# Designing a minibinder against a DUF6483 family protein

The target is a DUF6483 family protein from an uncultured Intestinimonas species.

Target sequence: MTQGMEELGRGTLLWKLSREVLGKDSTDYIPTGEHPETDLLFLKLNLLLDRGDFNKAEDMLFEAAEEELPGTLELAVDVYARLNQLPEAALQAGNYSKEEIREGLLDLMEQFGIRL

Starting binder sequence: SEEIEEVIEEAVAAAGGDGEELKDELRDVVRAYFGAPNPDPDQVERTMDFIREQIAVYARRGRRMIVLLLRMLLSFLERLLAEQ

Structure prediction before any mutation:
């Protein structure tokens, strides 16, 4: 039986999204050329994460989801997984937090109509 | 195409300017192939070989953002060939 989503931690949510929704053994987004605009967004998000612009990266993800850009869920899982690997101090330096990862994942899942 | 060229600039800047000599060549790739119908397959293959060589160079230098950019361009060209 699956756990209720409100009790799942952010790491468990990421792996369940990857394995149960995306059908993958990895949280990584891999550019394939099938969706060039999403591949480009992947690079832009990586540049933002490198700079510590975490809120802007999250805003761009939700804009892409609103526009129904193909591959956005897979890309979002990659971004949140990378944020989850950062220490809390690094996130807070960019006005972000580990708690916002879980909130963002739950908001994204609601937008995609996903129940785990 | 303008967005991709901006990303090229940012990726080189993230590498501390390592890759400045690569920028013009990557802009040429973008301008030649993004939006171009039915490119010459032999020229696409030569461009892919060039990109593979650059991936090896910048991977050894530890330039992650340049390598990601190069891998994205390679994947785009691979798809472009497959769709011909």
């Amino acid at each position: 039986m699956t756990q209720g989503m409100e009790e799942l931690g952010r790491g468990t949510l990421l792996w369940k999204l990857s394995r149960e929704v995306l059908g993958k053994d990895s949280t990584d987004y891999i550019p394939t050329g099938e969706h060039p605009e999403t591949d480009l967004l992947f690079l832009k998000l990586n540049l933002l994460l490198d700079r510590g612009d975490f809120n802007k990266a999250e805003d761009m993800l939700f804009e892409a989801a609103e526009e129904e850009l193909p591959g956005t869920l897979e890309l979002a899982v990659d971004v949140y997984a990378r944020l989850n690997q950062l220490p809390e101090a690094a996130l807070q330096a960019g006005n972000y937090s580990k708690e916002e990862i879980r909130e963002g994942l739950l908001d994204l899942m609601e937008q995609f109509g996903i129940r785990l | 195409s303008e967005e991709i060229e901006e990303v090229i600039e940012e990726a080189v800047a993230a590498a501390g300017g390592d890759g400045e000599e690569l920028k013009d060549e990557l802009r040429d790739v973008v301008r030649a192939y993004f939006g171009a119908p039915n490119p010459d397959p032999d020229q696409v293959e030569r461009t892919m070989d060039f990109i593979r060589e650059q991936i090896a160079v910048y991977a050894r230098r530890g330039r992650r953002m340049i390598v990601l950019l190069l891998r994205m361009l390679l994947s785009f060209l691979e798809r472009l060939l497959a769709e011909q």

All structures and effects on binding described here are computer predictions, not measurements.

## Along the binder's fourth helix

The first candidate carries M65E. In the starting design, which is the initial parent, this helix 4 methionine lies against target residues N46 and L47. The candidate is predicted to bind far worse, and no reliable bound arrangement emerges. A likely reason is that glutamate brings a charge up to the hydrophobic L47, and a negative one at that, near the target's D50.

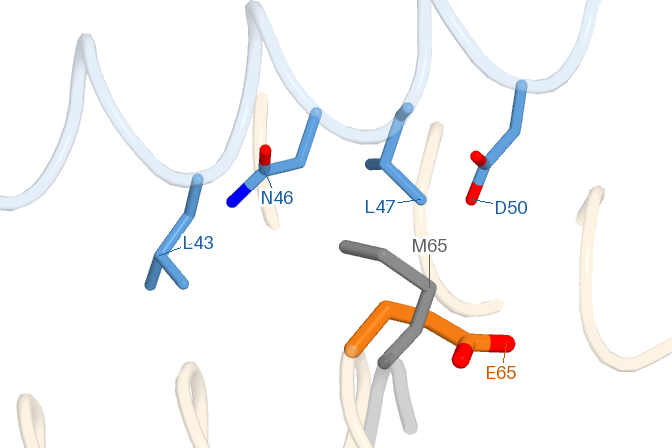
M65E beside target residues L43, N46, L47 and D50, with the old side chain in gray, the new one in orange and the target's residues in blue. Throughout, dashed lines are the polar contacts of just the one model drawn; the discussion ignores those that don't recur across predictions.

M65Q replaces the same methionine, resting on the target's N46 and L47, with a neutral amide of similar length. Predicted binding is worse, though less so than with glutamate. Q65 keeps both neighbors and adds a hydrogen bond to the backbone of N46, while the binder's M72 loses touch with target L40. The new bond apparently does not repay the cost of taking a strongly polar group out of water.

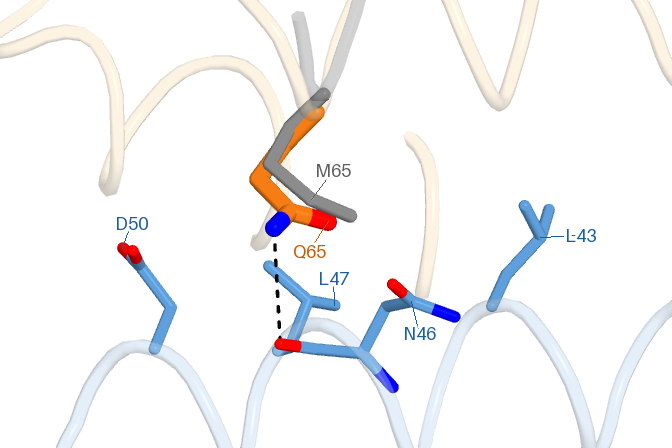
M65Q with target residues L43, N46, L47 and D50.

Two turns along the helix, M72Q changes a methionine that sits against D39, L40 and L43 of the target. This candidate is predicted to bind far worse, with no dependable placement on the target. The two leucines offer an amide no side-chain hydrogen bonds, so the mutation probably spoils an important hydrophobic contact.

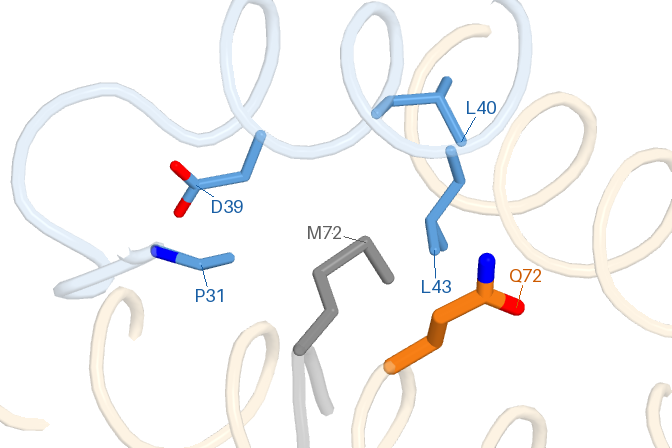
M72Q laid onto the parent's pose, with target residues P31, D39, L40 and L43.

Near the end of helix 4, R79K exchanges an arginine that lies along the target's loop at G33 and E34 and forms a salt bridge with E34. Although the charge is conserved, the candidate is predicted to bind far worse. K79 only grazes G33 and P36, and the salt bridge is gone. The binder's L68 also leaves target N46, and its S75 loses a hydrogen bond to the backbone of target P31. Arginine's longer reach and broad guanidinium group seem to hold this loop in a way lysine cannot.

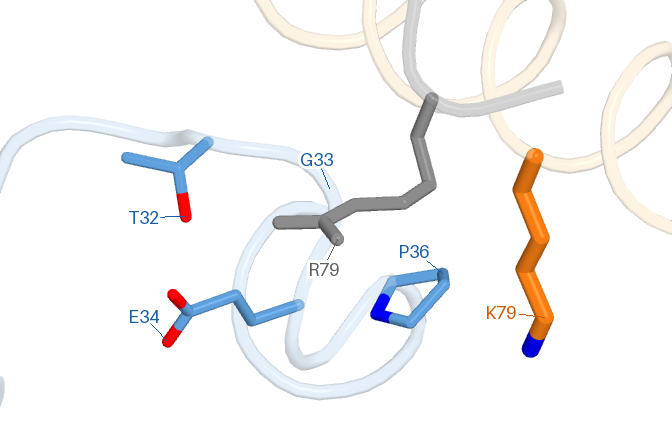
R79K with target residues T32, G33, E34 and P36.

## Around the target's L40, L43 and L47

A11F puts an aromatic ring on binder helix 1, where the alanine only just reaches target L47. The result is worse predicted binding. F11 does meet target L43, and the binder's M65 picks up target D50, but binder L69 loses its own contact with L43. The ring appears to compete for a surface that is already covered.

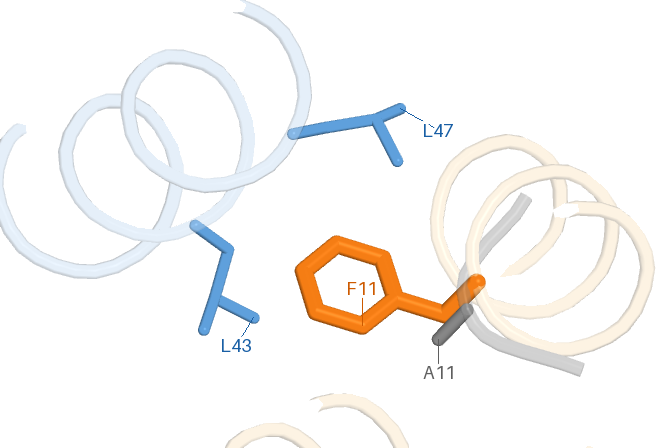
A11F with target residues L43 and L47.

A11L tries a branched side chain in place of the same alanine at the fringe of target L47. This one is predicted to bind far worse, and the model finds no convincing complex. With both larger residues faring poorly, the site probably has little spare room. There are no trustworthy contacts to show why leucine is the more disruptive.

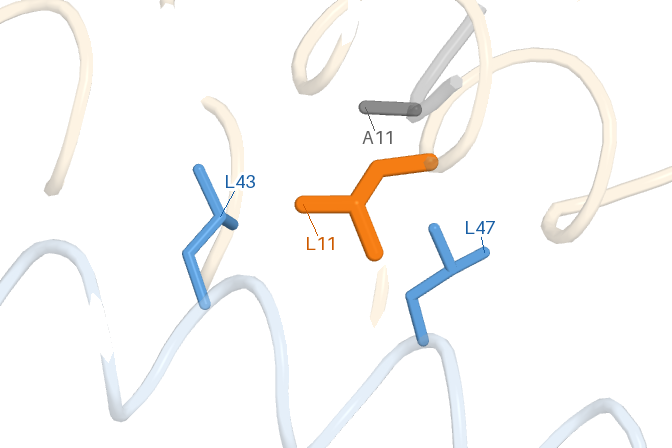
A11L with target residues L43 and L47.

M72F returns to the binder methionine that faces the target's D39, L40 and L43. The candidate is predicted to bind better, and it becomes the parent. F72 touches the same residues, although binder L69 no longer meets target L43. The gain therefore seems to lie in the quality of the fit: a flat, rigid ring can cover the leucines well and has less flexibility to give up on binding than methionine.

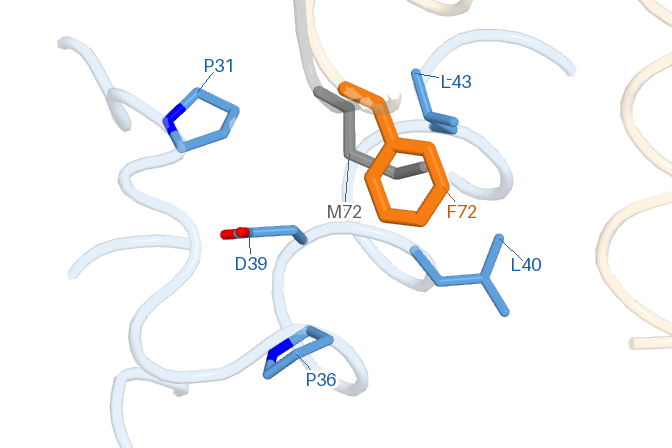
M72F with target residues P31, P36, D39, L40 and L43.

On this new parent, I8V trims one methyl group from a helix 1 residue that makes no consistent contact with the target. Predicted binding is far worse. V8 does not engage the target either, but the binder's F76 loses its contact with target P36. Local contacts cannot explain so large an effect. Perhaps the isoleucine supports the packing that positions the binder's helices.

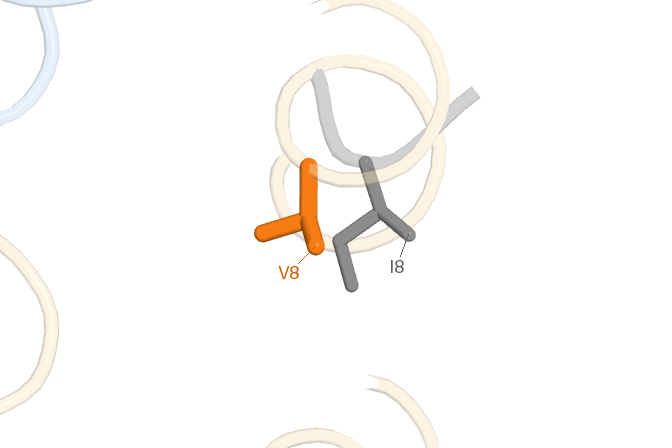
I8V, with no target residue close enough to be drawn.

E10P changes a helix 1 glutamate that rests against target L47. In the starting design it also forms a salt bridge with target R51, though that is not evident in the current parent. The candidate is predicted to bind worse. P10 still touches L47, and the binder's V7 and L69 gain contacts with target L47 and L43, respectively. Meanwhile binder F72 leaves L43 and F76 leaves P36. Proline removes the charge and lacks the backbone NH that a helix uses, and either change could unsettle the fit.

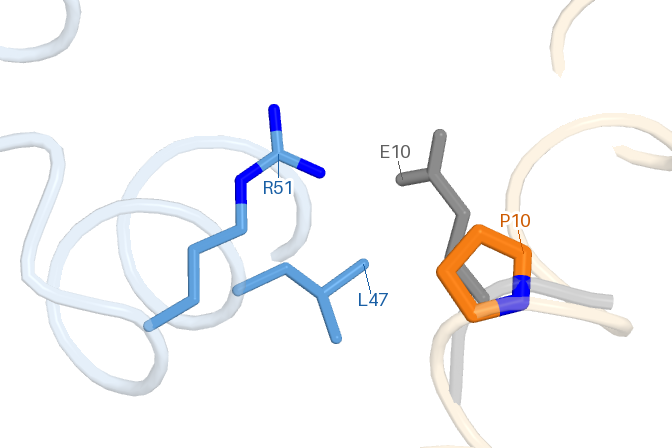
E10P with target residues L47 and R51.

E10L swaps that glutamate beside target L47 for a hydrophobic residue. It is predicted to bind far worse than the parent. L10 keeps the L47 contact, while binder F76 again comes away from target P36. Leucine is comfortable in helices, so backbone strain is unlikely to be the common cause. Both substitutions remove a negative charge near target R51, which may matter, but the contacts do not explain why leucine does worse than proline.

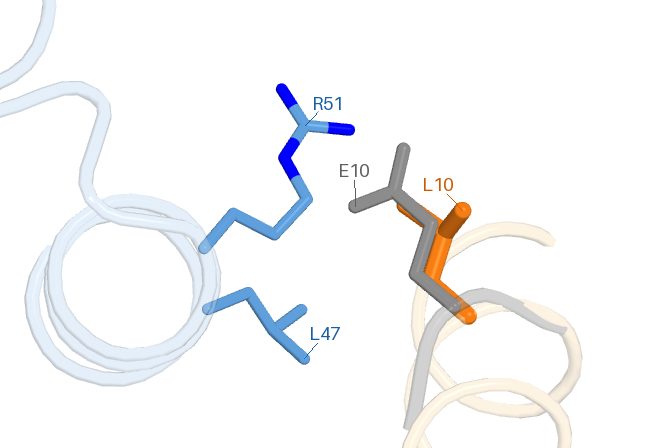
E10L with target residues L47 and R51.

## The middle of helix 4, from target D39 to D50

M65H places an imidazole ring where the binder's methionine meets target N46 and L47. Predicted binding is about the same, and the parent keeps its methionine. H65 retains both contacts and extends to target D50. Farther along the binder, F72 takes over the contact with target P36 from F76, and R79 gains a hydrogen bond to the backbone of target G33. Histidine is polar, but its largely uncharged ring may cover L47 in a way that glutamine and glutamate do not.

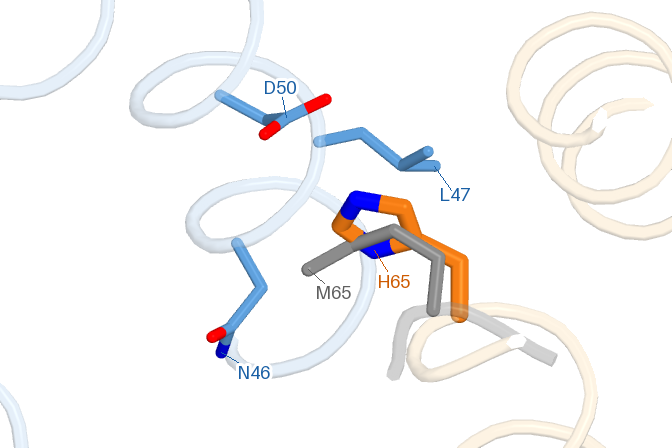
M65H with target residues N46, L47 and D50.

L68E alters a binder leucine that, in this parent, lies against both F42 and N46 of the target. The model predicts worse binding. E68 makes a hydrogen bond to N46 but gives up the leucine's packing, and the binder's R64 loses its own hydrogen bond to N46. Binder R79 gains a bond to the target's G33 backbone, while F76 loses target P36. In effect, one hydrogen bond to N46 replaces another, probably leaving the lost hydrophobic contact with F42 uncompensated.

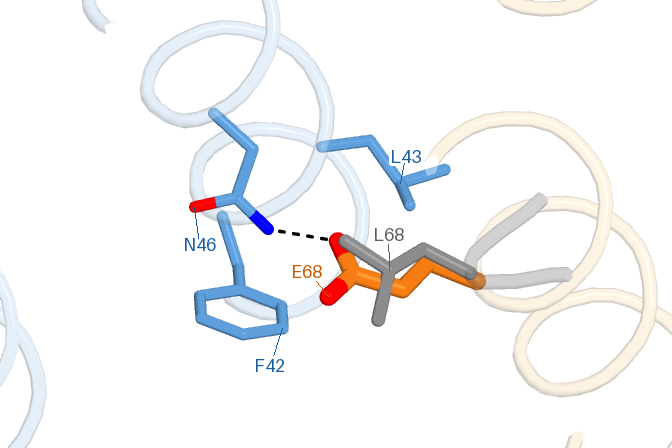
L68E with target residues F42, L43 and N46.

F72K puts a lysine in place of the binder ring that covers target D39, L40 and L43. The candidate is predicted to bind far worse and has no well-defined bound position. Lysine could in principle pair with D39, but the leucines seem to set the requirement here. Methionine and phenylalanine are both accommodated, whereas neither an amide nor a positive charge is.

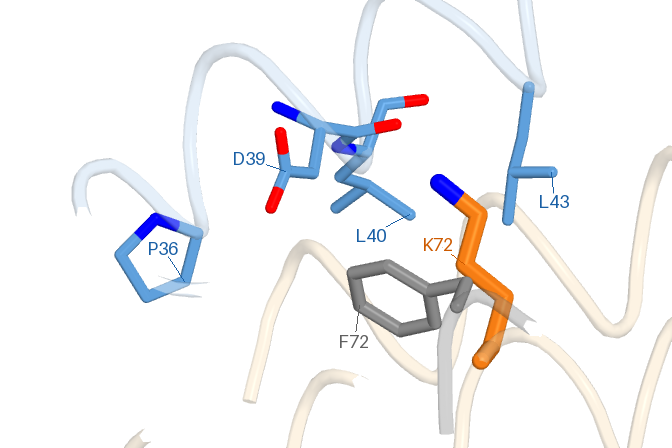
F72K laid onto the parent's pose, with target residues P36, D39, L40 and L43.

M65A cuts the binder methionine at target N46 and L47 back to a methyl group. Binding is predicted to be worse. A65 scarcely reaches L47, and the binder's E10 and L68 lose their contacts with target L47 and F42, respectively. Being nonpolar is apparently not enough at this position: the side chain also needs the bulk to fill the space.

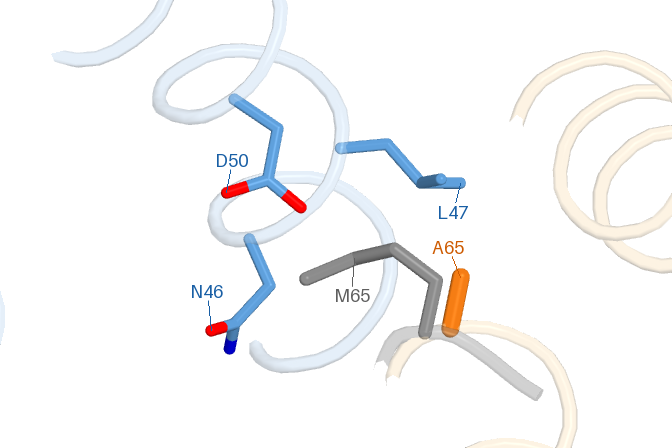
M65A with target residues N46, L47 and D50.

## The rim at target K44 and the P31 loop

At the start of binder helix 1, E3S shortens a glutamate that touches target L40 and K44 and forms a salt bridge with K44. Predicted binding is essentially unchanged, and the mutation is not carried forward. S3 makes a hydrogen bond to K44 in place of those interactions. The salt bridge is probably exposed enough to water that a small polar contact serves equally well.

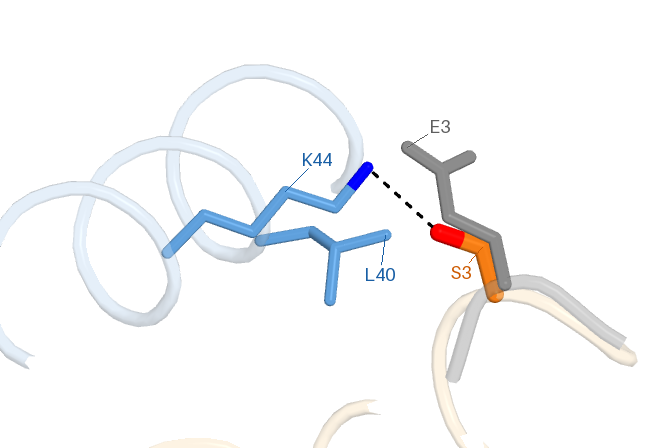
E3S with target residues L40 and K44.

S75A removes a hydroxyl from binder helix 4. In the current parent the serine touches target T32, without the hydrogen bond to the P31 backbone seen in the starting design. This candidate is predicted to bind better and becomes the parent, now carrying both M72F and S75A. A75 nestles against P31 as well as T32. A hydroxyl with no steady partner is costly to bury, so a plain methyl group likely fits more favorably. Alanine's preference for helices may also help.

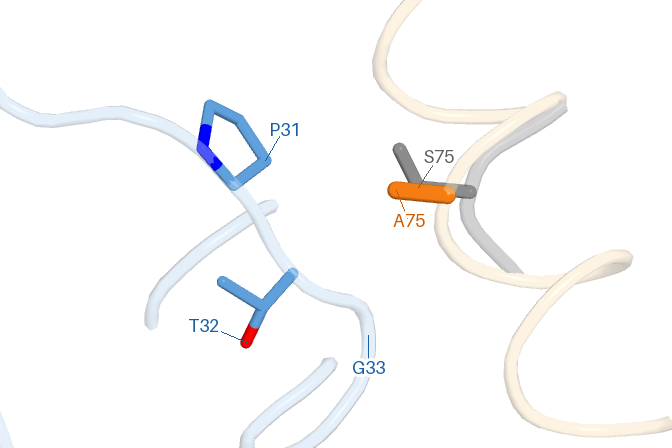
S75A with target residues P31, T32 and G33.

A75E replaces that new alanine, set against target P31 and T32, with a longer, charged side chain. It is predicted to bind far worse, and the alanine stays. E75 touches T32 but not P31, and binder F76 loses target P36, although M65 gains target D50. Glutamate is probably too large and too polar for this close approach to a loop that already carries the acidic E34.

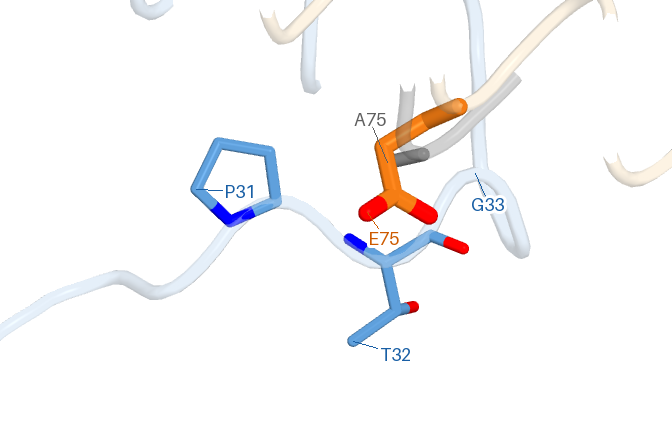
A75E with target residues P31, T32 and G33.

## What the target wants from a binder

The best design combines M72F and S75A. It is predicted to bind far better than the starting design, and its interface is modelled with confidence.

Final binder sequence: SEEIEEVIEEAVAAAGGDGEELKDELRDVVRAYFGAPNPDPDQVERTMDFIREQIAVYARRGRRMIVLLLRFLLAFLERLLAEQ

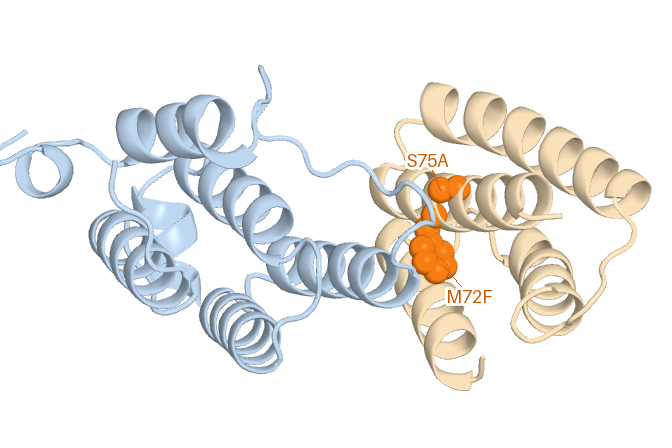
The whole final complex, with the target in pale blue, the binder in pale orange and the side chains that differ from the start as orange spheres.

The predictions favor a binder that covers the hydrophobic face of the target's helix, formed by L40, F42, L43 and L47. Binder position 72 is central and wants a large nonpolar side chain, with phenylalanine the best of those tried. Position 68 prefers leucine to glutamate beside target F42, and position 65 needs uncharged bulk over target L47, from methionine or histidine. The binder's I4, V7 and F76 complete the hydrophobic contacts, though none is tested directly.

At the target's loop, the predictions favor a small nonpolar residue at binder position 75 and arginine over lysine at 79, even though the final model shows R79 lying along target G33 and E34 without the salt bridge. On helix 1 they favor glutamate at 10, which pairs with target R51 in the final model, along with isoleucine at 8 and alanine at 11. Position 3 accepts either glutamate or serine.

The changes to avoid are charges or amides over the target's leucines, extra bulk at binder position 11, glutamate at 75, and hydrogen bonds gained at the expense of hydrophobic packing. Even conservative swaps deserve caution, since R79K and I8V are both predicted to weaken binding sharply.